# Shaping a minibinder for the RTF1 Plus3 domain

The target is the Plus3 domain of human RNA polymerase-associated protein RTF1 homolog.

Target sequence: VSLPEELNRVRLSRHKLERWCHMPFFAKTVTGCFVRIGIGNHNSKPVYRVAEITGVVETAKVYQLGGTRTNKGLQLRHGNDQRVFRLEFVSNQEFTESEFMKWKEAMFSAGMQLPTLDEINKKELSIKEALN

Starting binder: QLSEAQLDRFISWFFRNVDFDADDAEEFLGYDPDEAPSTPEERALARGWNAHFQRNVARWLAEQ

Structure prediction before any mutation:
């Protein structure tokens, strides 16, 4: 991929994750998708990063996610770094160009290849099939 | 206070070292980083979110 809108095709919003987190295929469906994950605030601005979902795990505690409760967390990868995040910190908004460029830099530094458009197309189709 | 380069290095460290499933995240449960806080409850969550971030920046700086 070379543009943020190409990756946004397989971005999952917090709203979608909230709707899907109780589905029997949740882990299979969301693994390989991407999220915009909230990290914190810096200089009174929210800080987000692009991350790939590499797995679904159980959190130590059940927590509130919108109108539901869940114990699911996402194993997220940004370049060579990986950590579990609760679903609540996933943004509903699309990646910015700056965030996309930071992710590409992280992937390059880690010696990793970016997803191809063919891989994006296949994942997007697999999501549509899982929802039907 | 952090430069852009420092912020990038902090975030890499943050991904490796900070667990949002830990007890210290409880003060901002329900915080929505996508929206500006507008109620007293939302502002309290935002303060917890910011405090959590700042504690981790301080931890990172101490390790430098």
């Amino acid at each position: 991929v070379s543009l943020p809108e190409e990756l946004n095709r397989v971005r999952l919003s917090r709203h979608k994750l909230e709707r899907w987190c109780h589905m029997p295929f949740f882990a299979k469906t969301v693994t390989g998708c991407f999220v915009r994950i909230g990290i914190g605030n810096h200089n009174s601005k929210p800080v987000y990063r692009v991350a790939e979902i590499t797995g679904v795990v159980e959190t130590a505690k059940v927590y509130q996610l919108g109108g539901t409760r869940t114990n699911k967390g996402l194993q997220l990868r940004h370049g060579n770094d990986q950590r579990v995040f609760r679903l609540e910190f996933v943004s509903n908004q699309e990646f910015t160009e700056s965030e996309f460029m930071k992710w590409k830099e992280a992937m390059f530094s880690a010696g990793m290849q970016l997803p191809t458009l063919d891989e994006i197309n296949k994942k997007e189709l697999s999501i549509k099939e899982a929802l039907n | 206070q952090l430069s852009e380069a420092q912020l990038d290095r902090f975030i890499s460290w943050f991904f490796r070292n900070v667990d949002f499933d830990a007890d210290d995240a409880e003060e901002f449960l329900g915080y929505d980083p996508d929206e500006a806080p507008s109620t007293p409850e939302e502002r309290a969550l935002a303060r917890g979110w910011n405090a959590h971030f700042q504690r981790n920046v301080a931890r990172w700086l101490a390790e430098q």

Every structure and every effect on binding described here is inferred by computation, and none has been measured.

## The binder's Asp34 loop and helix faces

What does D34Q do? The binder's Asp34 sits in a loop, where it forms a salt bridge with the target's Arg14, hydrogen bonds to Tyr48, Ser91 and the Asn92 backbone, and touches Gln93.

The swap is a predicted loss, so the starting design remains the incumbent. The variant cannot be placed reliably on the target. Glutamine is longer and uncharged, and probably fits this polar cluster less well.

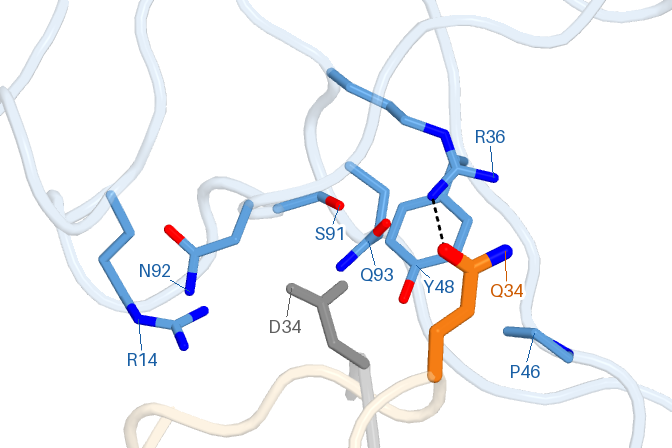
D34Q, with the old side chain in gray, the new one in orange, and target residues including Arg14, Tyr48 and Ser91 in blue. Here and below, any dashes link polar atoms that lie close in one sampled model; the discussion ignores those that don't recur across predictions.

How do I11T and N50L fare together? Ile11, on the binder's helix 1, lies against the target's Arg49, while Asn50, on helix 3, only grazes the target's Asn41.

This variant is expected to be a weaker binder. Thr11 touches the target's Ile39 and Arg49 and hydrogen bonds to the latter, while Leu50 stays peripheral. The new bond may not repay the cost of burying a hydroxyl, though neither swap is tested alone.

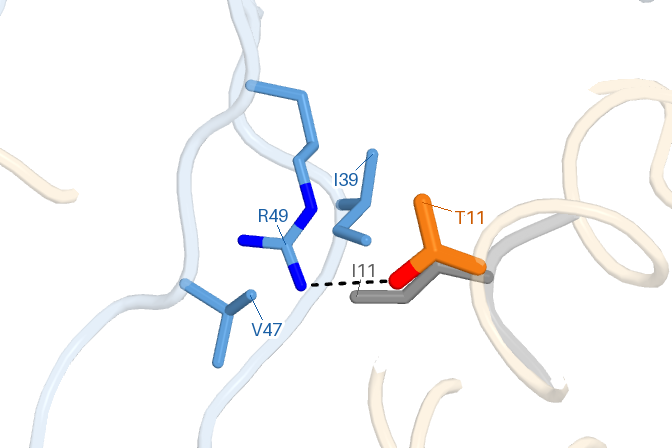
I11T beside the target's Ile39, Val47 and Arg49.

What about L2S, I11A, V18W and F20L? The binder's Leu2 contacts the target's His42, Ile11 meets its Arg49, and Val18 skims its Arg83. Phe20, in the loop after helix 1, rests on the target's Phe85 and Phe89 and makes a backbone hydrogen bond to Arg86.

The result is a large predicted loss, with no dependable bound structure. Trimming several hydrophobic side chains plausibly removes too much buried surface, and the added tryptophan may be hard to accommodate.

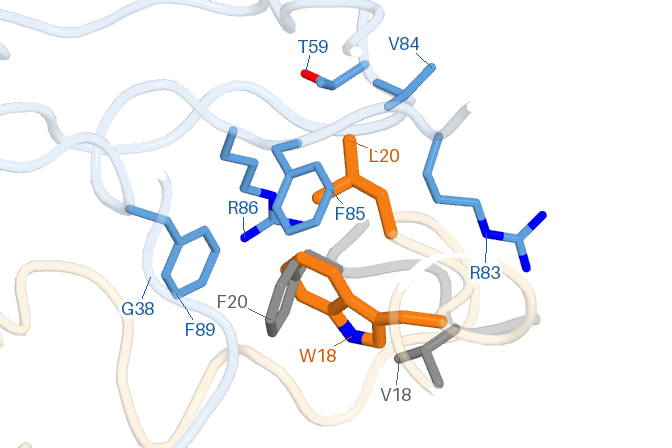
F20L and V18W near the target's Arg83, Phe85 and Phe89.

What happens with W49R? Trp49, on the binder's helix 3, covers the target strand from Gly38 to Asn41 and reaches Phe89.

The predicted loss is slight. The new arginine keeps the Phe89 contact and forms a salt bridge with the target's Glu88, but leaves the strand. Glycines expose backbone that a flat ring can lie on, and the charge pair seems to make up for only part of that coverage.

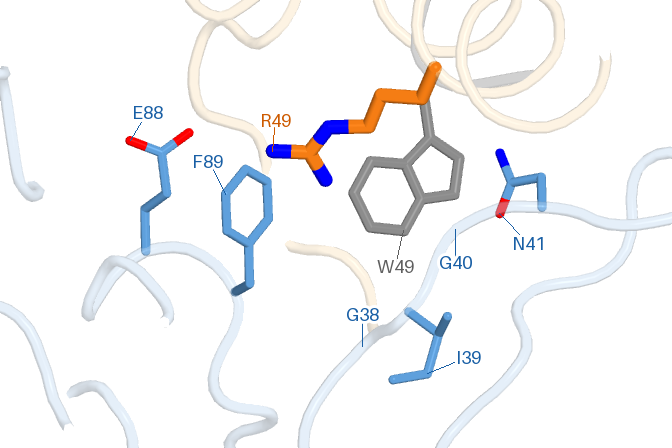
W49R with the target's Gly38 to Asn41, Glu88 and Phe89.

## Helix 1 and the loop around binder position 20

How does the loop respond to F20H and D21L? The binder's Phe20 sits on the target's Phe85 and Phe89. Its neighbor Asp21 touches the target's Thr59 and Ala60, hydrogen bonds to the Ala60 backbone and pairs with Arg86.

Predicted binding is about the same, and the incumbent stays. His20 makes only glancing contact with the target's Ile39, while Leu21 takes over the two phenylalanines. The loop apparently has more than one way to cover this greasy patch.

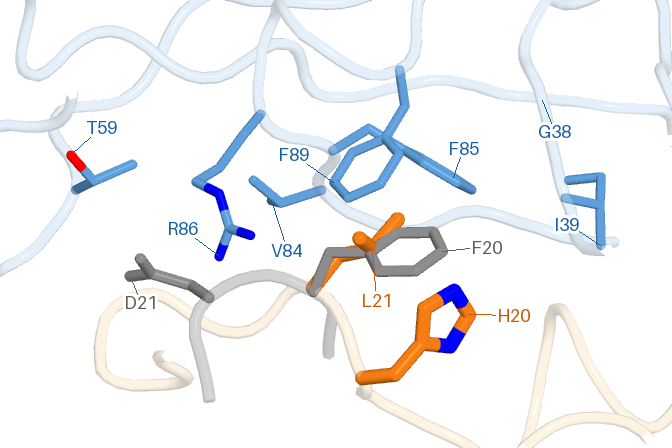
D21L and F20H near the target's Phe85, Arg86 and Phe89.

What if F20M and D21S come with D34H and W49Q? These replace the binder residues that meet, respectively, the target's phenylalanine pair, Arg86, the Arg14 cluster and the Gly38 to Asn41 strand.

Again no clear change is predicted, and the swaps are set aside. Met20 covers both target phenylalanines, and Ser21 touches the target's Val84. His34 and Gln49 hydrogen bond to the target's Gln93 and Asn41, respectively. These contacts may offset those given up, and Asp34 is evidently replaceable in some settings.

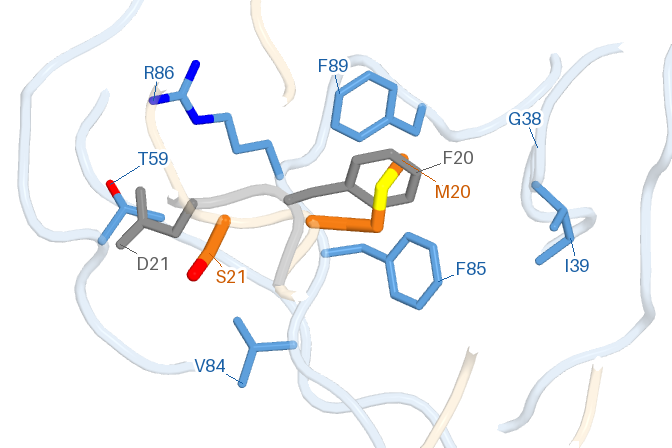
F20M and D21S beside the target's Val84, Phe85, Arg86 and Phe89.

What comes of F15W with F20P? Phe15, on helix 1, sits among the target's Ile39, Leu76, His78, Asp81 and Phe85, while the binder's Phe20 lies on the target's Phe85 and Phe89.

This variant is expected to be a stronger binder and becomes the incumbent. Trp15 keeps the old partners and adds the target's Ile37, Arg77, Gln82 and Arg83. Pro20 settles against the target's Arg83 and Val84. The larger ring could fill its pocket better, or proline could stiffen the loop in a useful shape; this variant alone cannot say which.

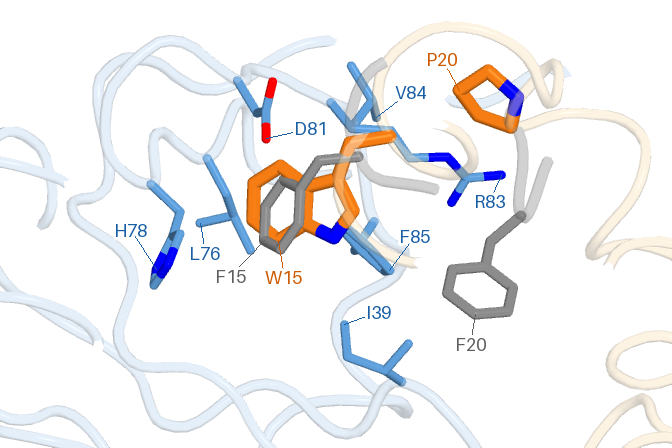
F15W and F20P with the target's Ile39, His78, Arg83, Val84 and Phe85.

Where do W15Q, P20E, D32V and Q54Y lead? The binder's Trp15 fills the pocket, Pro20 meets the target's Arg83 and Val84, Asp32 pairs with its Arg14, and Gln54 brushes its Asn41.

They lead to a large predicted loss, and the binder's placement becomes uncertain. Giving up a ring, a loop constraint and a salt bridge together is probably too much.

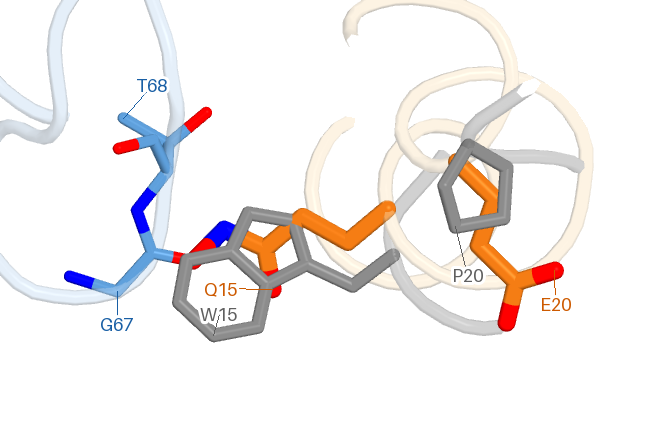
W15Q and P20E near the target's Gly67 and Thr68, with the old binder laid onto the new pose.

What does W15F do alone? It restores the original ring where the binder's Trp15 spans the target's Ile37, Ile39, Leu76 to His78, Asp81 to Arg83, and Phe85.

Binding is expected to be essentially unchanged, and the incumbent keeps Trp15. Phe15 holds most of the pocket, though not Ile37, Leu76 or Arg77. Since this variant differs from the start only by Pro20, the proline probably accounts for most of the earlier predicted gain.

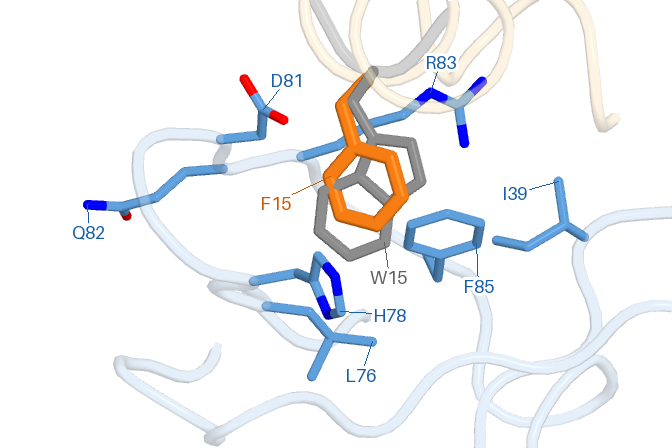
W15F among the target's Ile39, Leu76, His78 and Phe85.

## Binder position 33 and the aromatic contacts

What is the effect of P33I? The binder's Pro33, in the loop after helix 2, touches the target's Phe89 and makes a backbone hydrogen bond to Tyr48.

It brings a predicted gain, and Ile33 joins the incumbent. The isoleucine keeps both interactions and also reaches the target's Gly38. A branched hydrophobic side chain likely fills the space over that glycine better, although freeing the backbone from proline may contribute too.

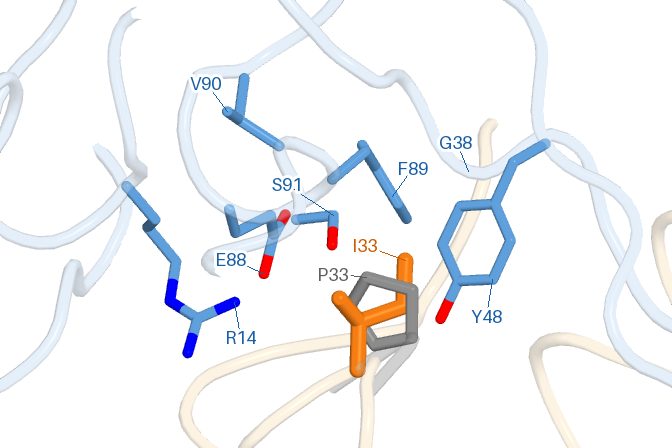
P33I beside the target's Gly38, Tyr48 and Phe89.

How do W15F, P20F, R47E and W49F combine? The binder's Trp15 occupies the pocket, Pro20 lies by the target's Arg83 and Val84, and Trp49 covers its Gly38 to Gly40 and Phe89. Arg47, on helix 3, has no lasting target contact.

A much weaker binder is expected. Yet Phe15 still fills the pocket, Phe20 meets the target's Thr59 and Val84 to Arg86, and Phe49 retains its Ile39, Gly40 and Phe89. Losing Pro20 may matter, but the contacts do not explain so large a drop.

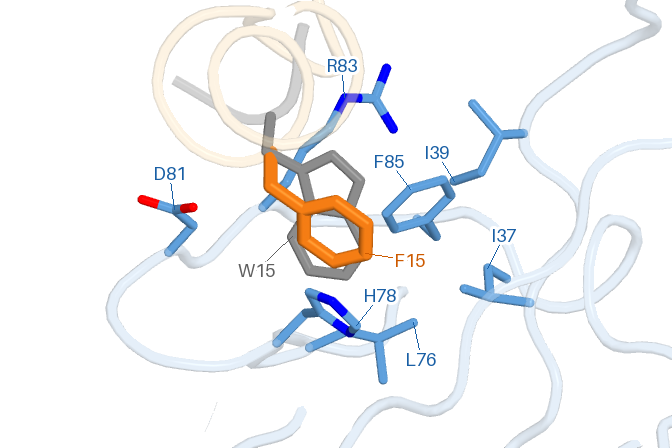
W15F with the target's Ile37, Ile39, His78 and Phe85.

What follows from L2T, E27Y, I33D and N50Y? The binder's Leu2 holds the target's His42, and Ile33 lies on its Gly38 and Phe89. The binder's Glu27 and Asn50 only skirt the target's Arg86 and Asn41, respectively.

A large predicted loss follows, without a trustworthy pose. Asp33 is a reasonable suspect, since it puts charge where a hydrophobic residue was favored, but the other swaps could share the blame.

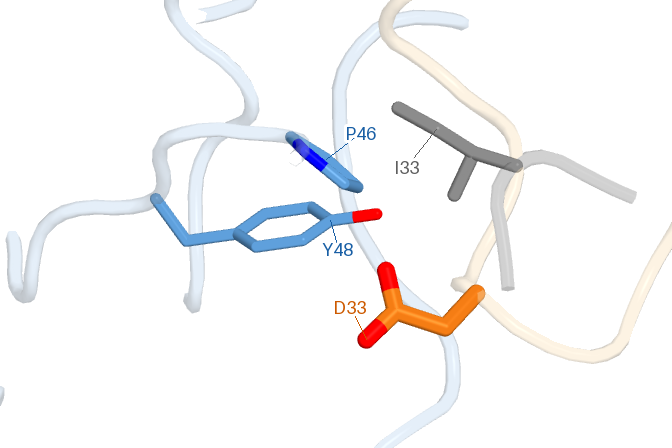
I33D near the target's Pro46 and Tyr48, with the old binder overlaid on the new pose.

And L7Y, S12K, W15Y and F28I? On helix 1, Leu7 touches the target's His42 and Val47, Ser12 hydrogen bonds to its Asp81, and Trp15 sits in the pocket. Phe28, on helix 2, leans on the target's Phe89.

This variant is expected to be a far weaker binder, and its contacts cannot be read with confidence. Bulkier residues at positions 7 and 12 might keep helix 1 from seating.

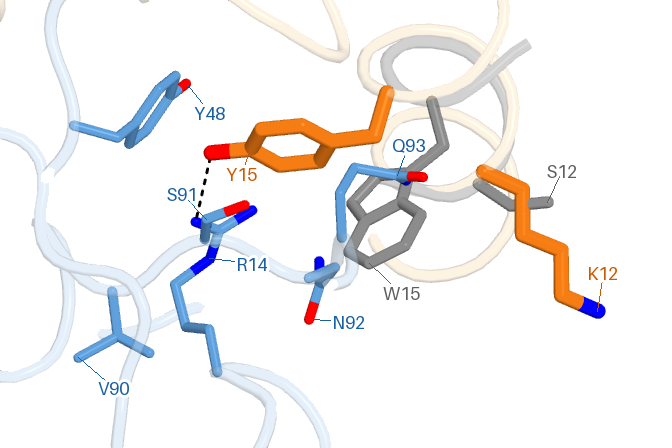
W15Y and S12K near the target's Arg14, Tyr48 and Ser91, with the old binder laid onto the new pose.

## Helix 1 along the target's Ile39, Arg49 and Asp81

What does I11E do by itself? The binder's Ile11 nestles against the target's Ile39 and Arg49.

This single swap causes a large predicted loss and leaves no convincing binding mode. Glutamate could in principle pair with the arginine, but the binder's Asp8 already does so. Position 11 more likely serves as a nonpolar contact, where burying a charge is costly.

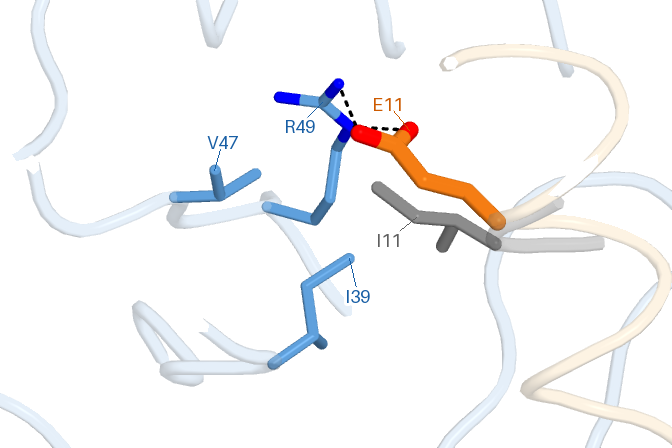
I11E beside the target's Ile39, Val47 and Arg49.

How about I11L, W15L, D32E and W49L? The binder's Ile11 meets the target's Ile39 and Arg49, Asp32 pairs with its Arg14, and the two tryptophans cover the pocket and the glycine-rich strand.

The predicted loss is large, and no reliable complex emerges. Each swap preserves hydrophobicity or charge, which suggests that shape matters too: leucine cannot supply the broad face of a ring.

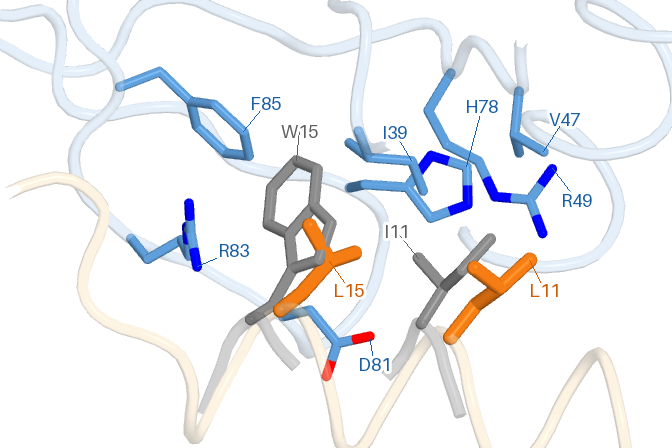
W15L and I11L with the target's Ile39, Arg49, His78 and Phe85.

What results from Q1Y, S12R, W15A and W49I? The binder's Gln1 hovers by the target's His42 and Asn43, and Ser12 bonds to its Asp81. Trp15 fills the pocket, while Trp49 lies across the target's Gly38 to Gly40 and Phe89.

Here too a much weaker binder is expected, with its position unresolved. Shrinking both rings while lengthening residue 12 may combine lost packing with crowding.

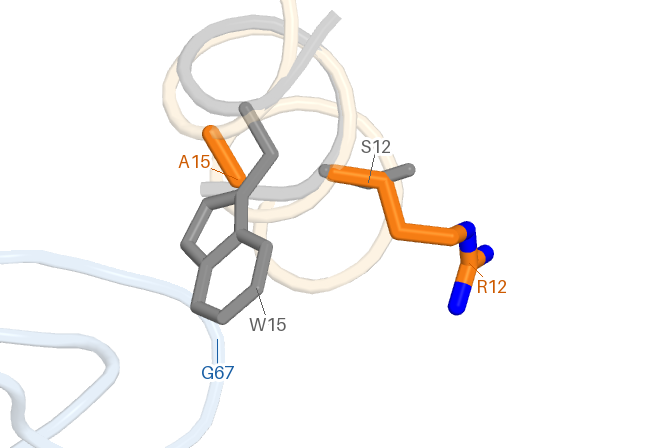
W15A and S12R near the target's Gly67, with the old binder overlaid on the new pose.

## The surfaces around the target's Phe85 and Phe89

What do I11V, A25V, L29E and W49Y do together? The binder's Ile11 touches the target's Ile39 and Arg49, and Ala25, on helix 2, scarcely reaches its Arg86. Leu29, in the next loop, contacts the target's Glu88, and Trp49 covers the glycine-rich strand and Phe89.

They give a predicted gain, and all four enter the incumbent. Val11 keeps the same partners, and Val25 now presses against the target's Arg86 and Phe89. Glu29 turns to the target's Tyr63 and Gln64, hydrogen bonding to the Gln64 backbone. Tyr49 touches the target's Gly40, Asn41 and Phe89 and hydrogen bonds to the Gly40 backbone. Extra packing and bonds to exposed backbone plausibly help, though no one swap can be credited.

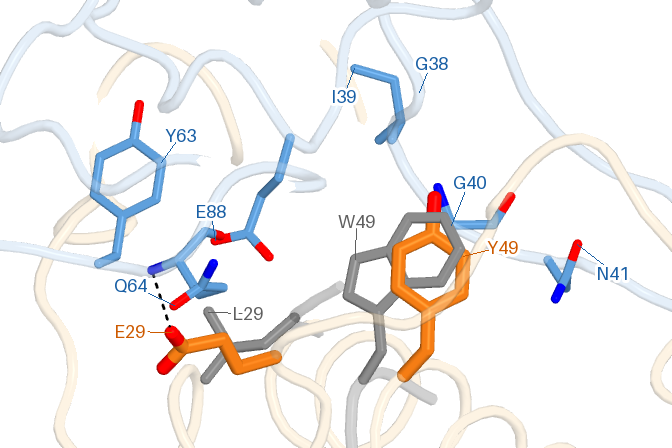
W49Y and L29E with the target's Gly40, Asn41, Tyr63 and Gln64.

How does P20F fare alongside I33V? The binder's Pro20 rests on the target's Arg83 and Val84, and Ile33 on its Tyr48 and Phe89.

The pair is expected to make a weaker binder. Phe20 returns to the target's Phe85 and Phe89, while Val33 keeps its partners and adds the target's Ser91. The binder's Phe14, however, loses the target's Arg83 and Phe85. This fits a role for Pro20 in organizing the region, but the smaller valine could also contribute.

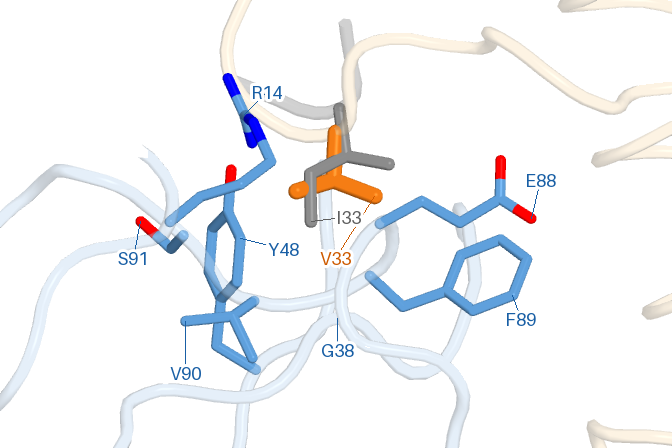
I33V beside the target's Tyr48, Phe89 and Ser91.

What happens with W15N alone? The binder's Trp15 reaches across the target pocket, from Ile37 and Ile39 to His78, Asp81, Arg83 and Phe85.

Predicted binding hardly moves, and the incumbent retains Trp15. Asn15 touches only the target's Asp81 and Arg83, so the contacts do not explain this tolerance. Perhaps the rest of this interface can hold without a filled pocket.

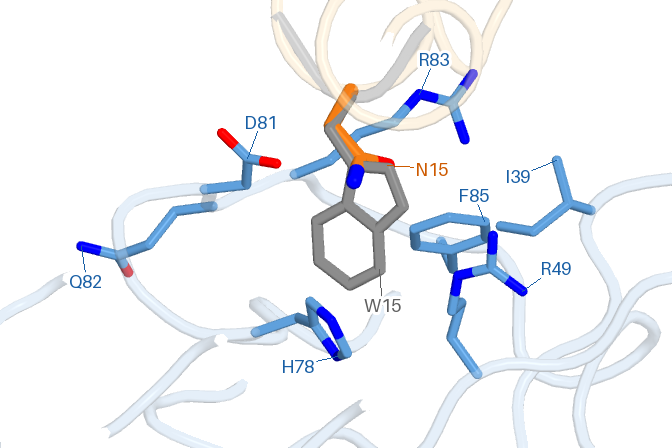
W15N among the target's Ile39, His78, Asp81, Arg83 and Phe85.

## The interface as a whole

The best design carries I11V, F15W, F20P, A25V, L29E, P33I and W49Y. It is expected to be a far stronger binder than the start, and its interface is modelled with confidence.

Final binder: QLSEAQLDRFVSWFWRNVDPDADDVEEFEGYDIDEAPSTPEERALARGYNAHFQRNVARWLAEQ

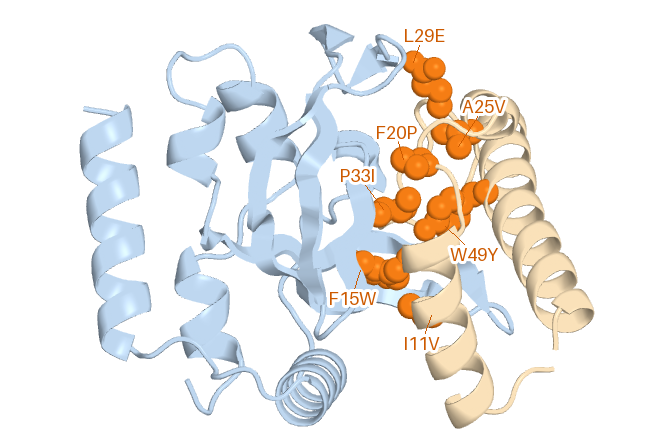
The final complex, with the target in pale blue, the binder in pale orange, and side chains that differ from the start as orange spheres.

The predictions favor a binder that covers the target's Ile39, Phe85 and Phe89 with nonpolar side chains. The best-supported choices are isoleucine or valine at binder position 11, proline at 20 and isoleucine at 33. The binder's Phe14, Phe28 and Phe53 complete this surface, though none is tested alone. At 49, tryptophan or tyrosine suits the glycine-rich strand, with Tyr49, Val25 and Glu29 supported only as part of a group. Trp15 makes broad contact, yet phenylalanine and asparagine are each tolerated as single swaps, so an extensive contact need not be an essential one.

Around that center, the favored design sets acidic residues against the target's basic ones: Asp8 with Arg49 and Lys102, Asp21 with Arg86, Glu26 with Lys61, and Asp32 and Asp34 with Arg14. The predictions argue strongly against glutamate at binder position 11, plainly against glutamine at 34 and mildly against arginine at 49. They also suggest caution with a charge at 33, and with removing several established hydrophobic contacts at once.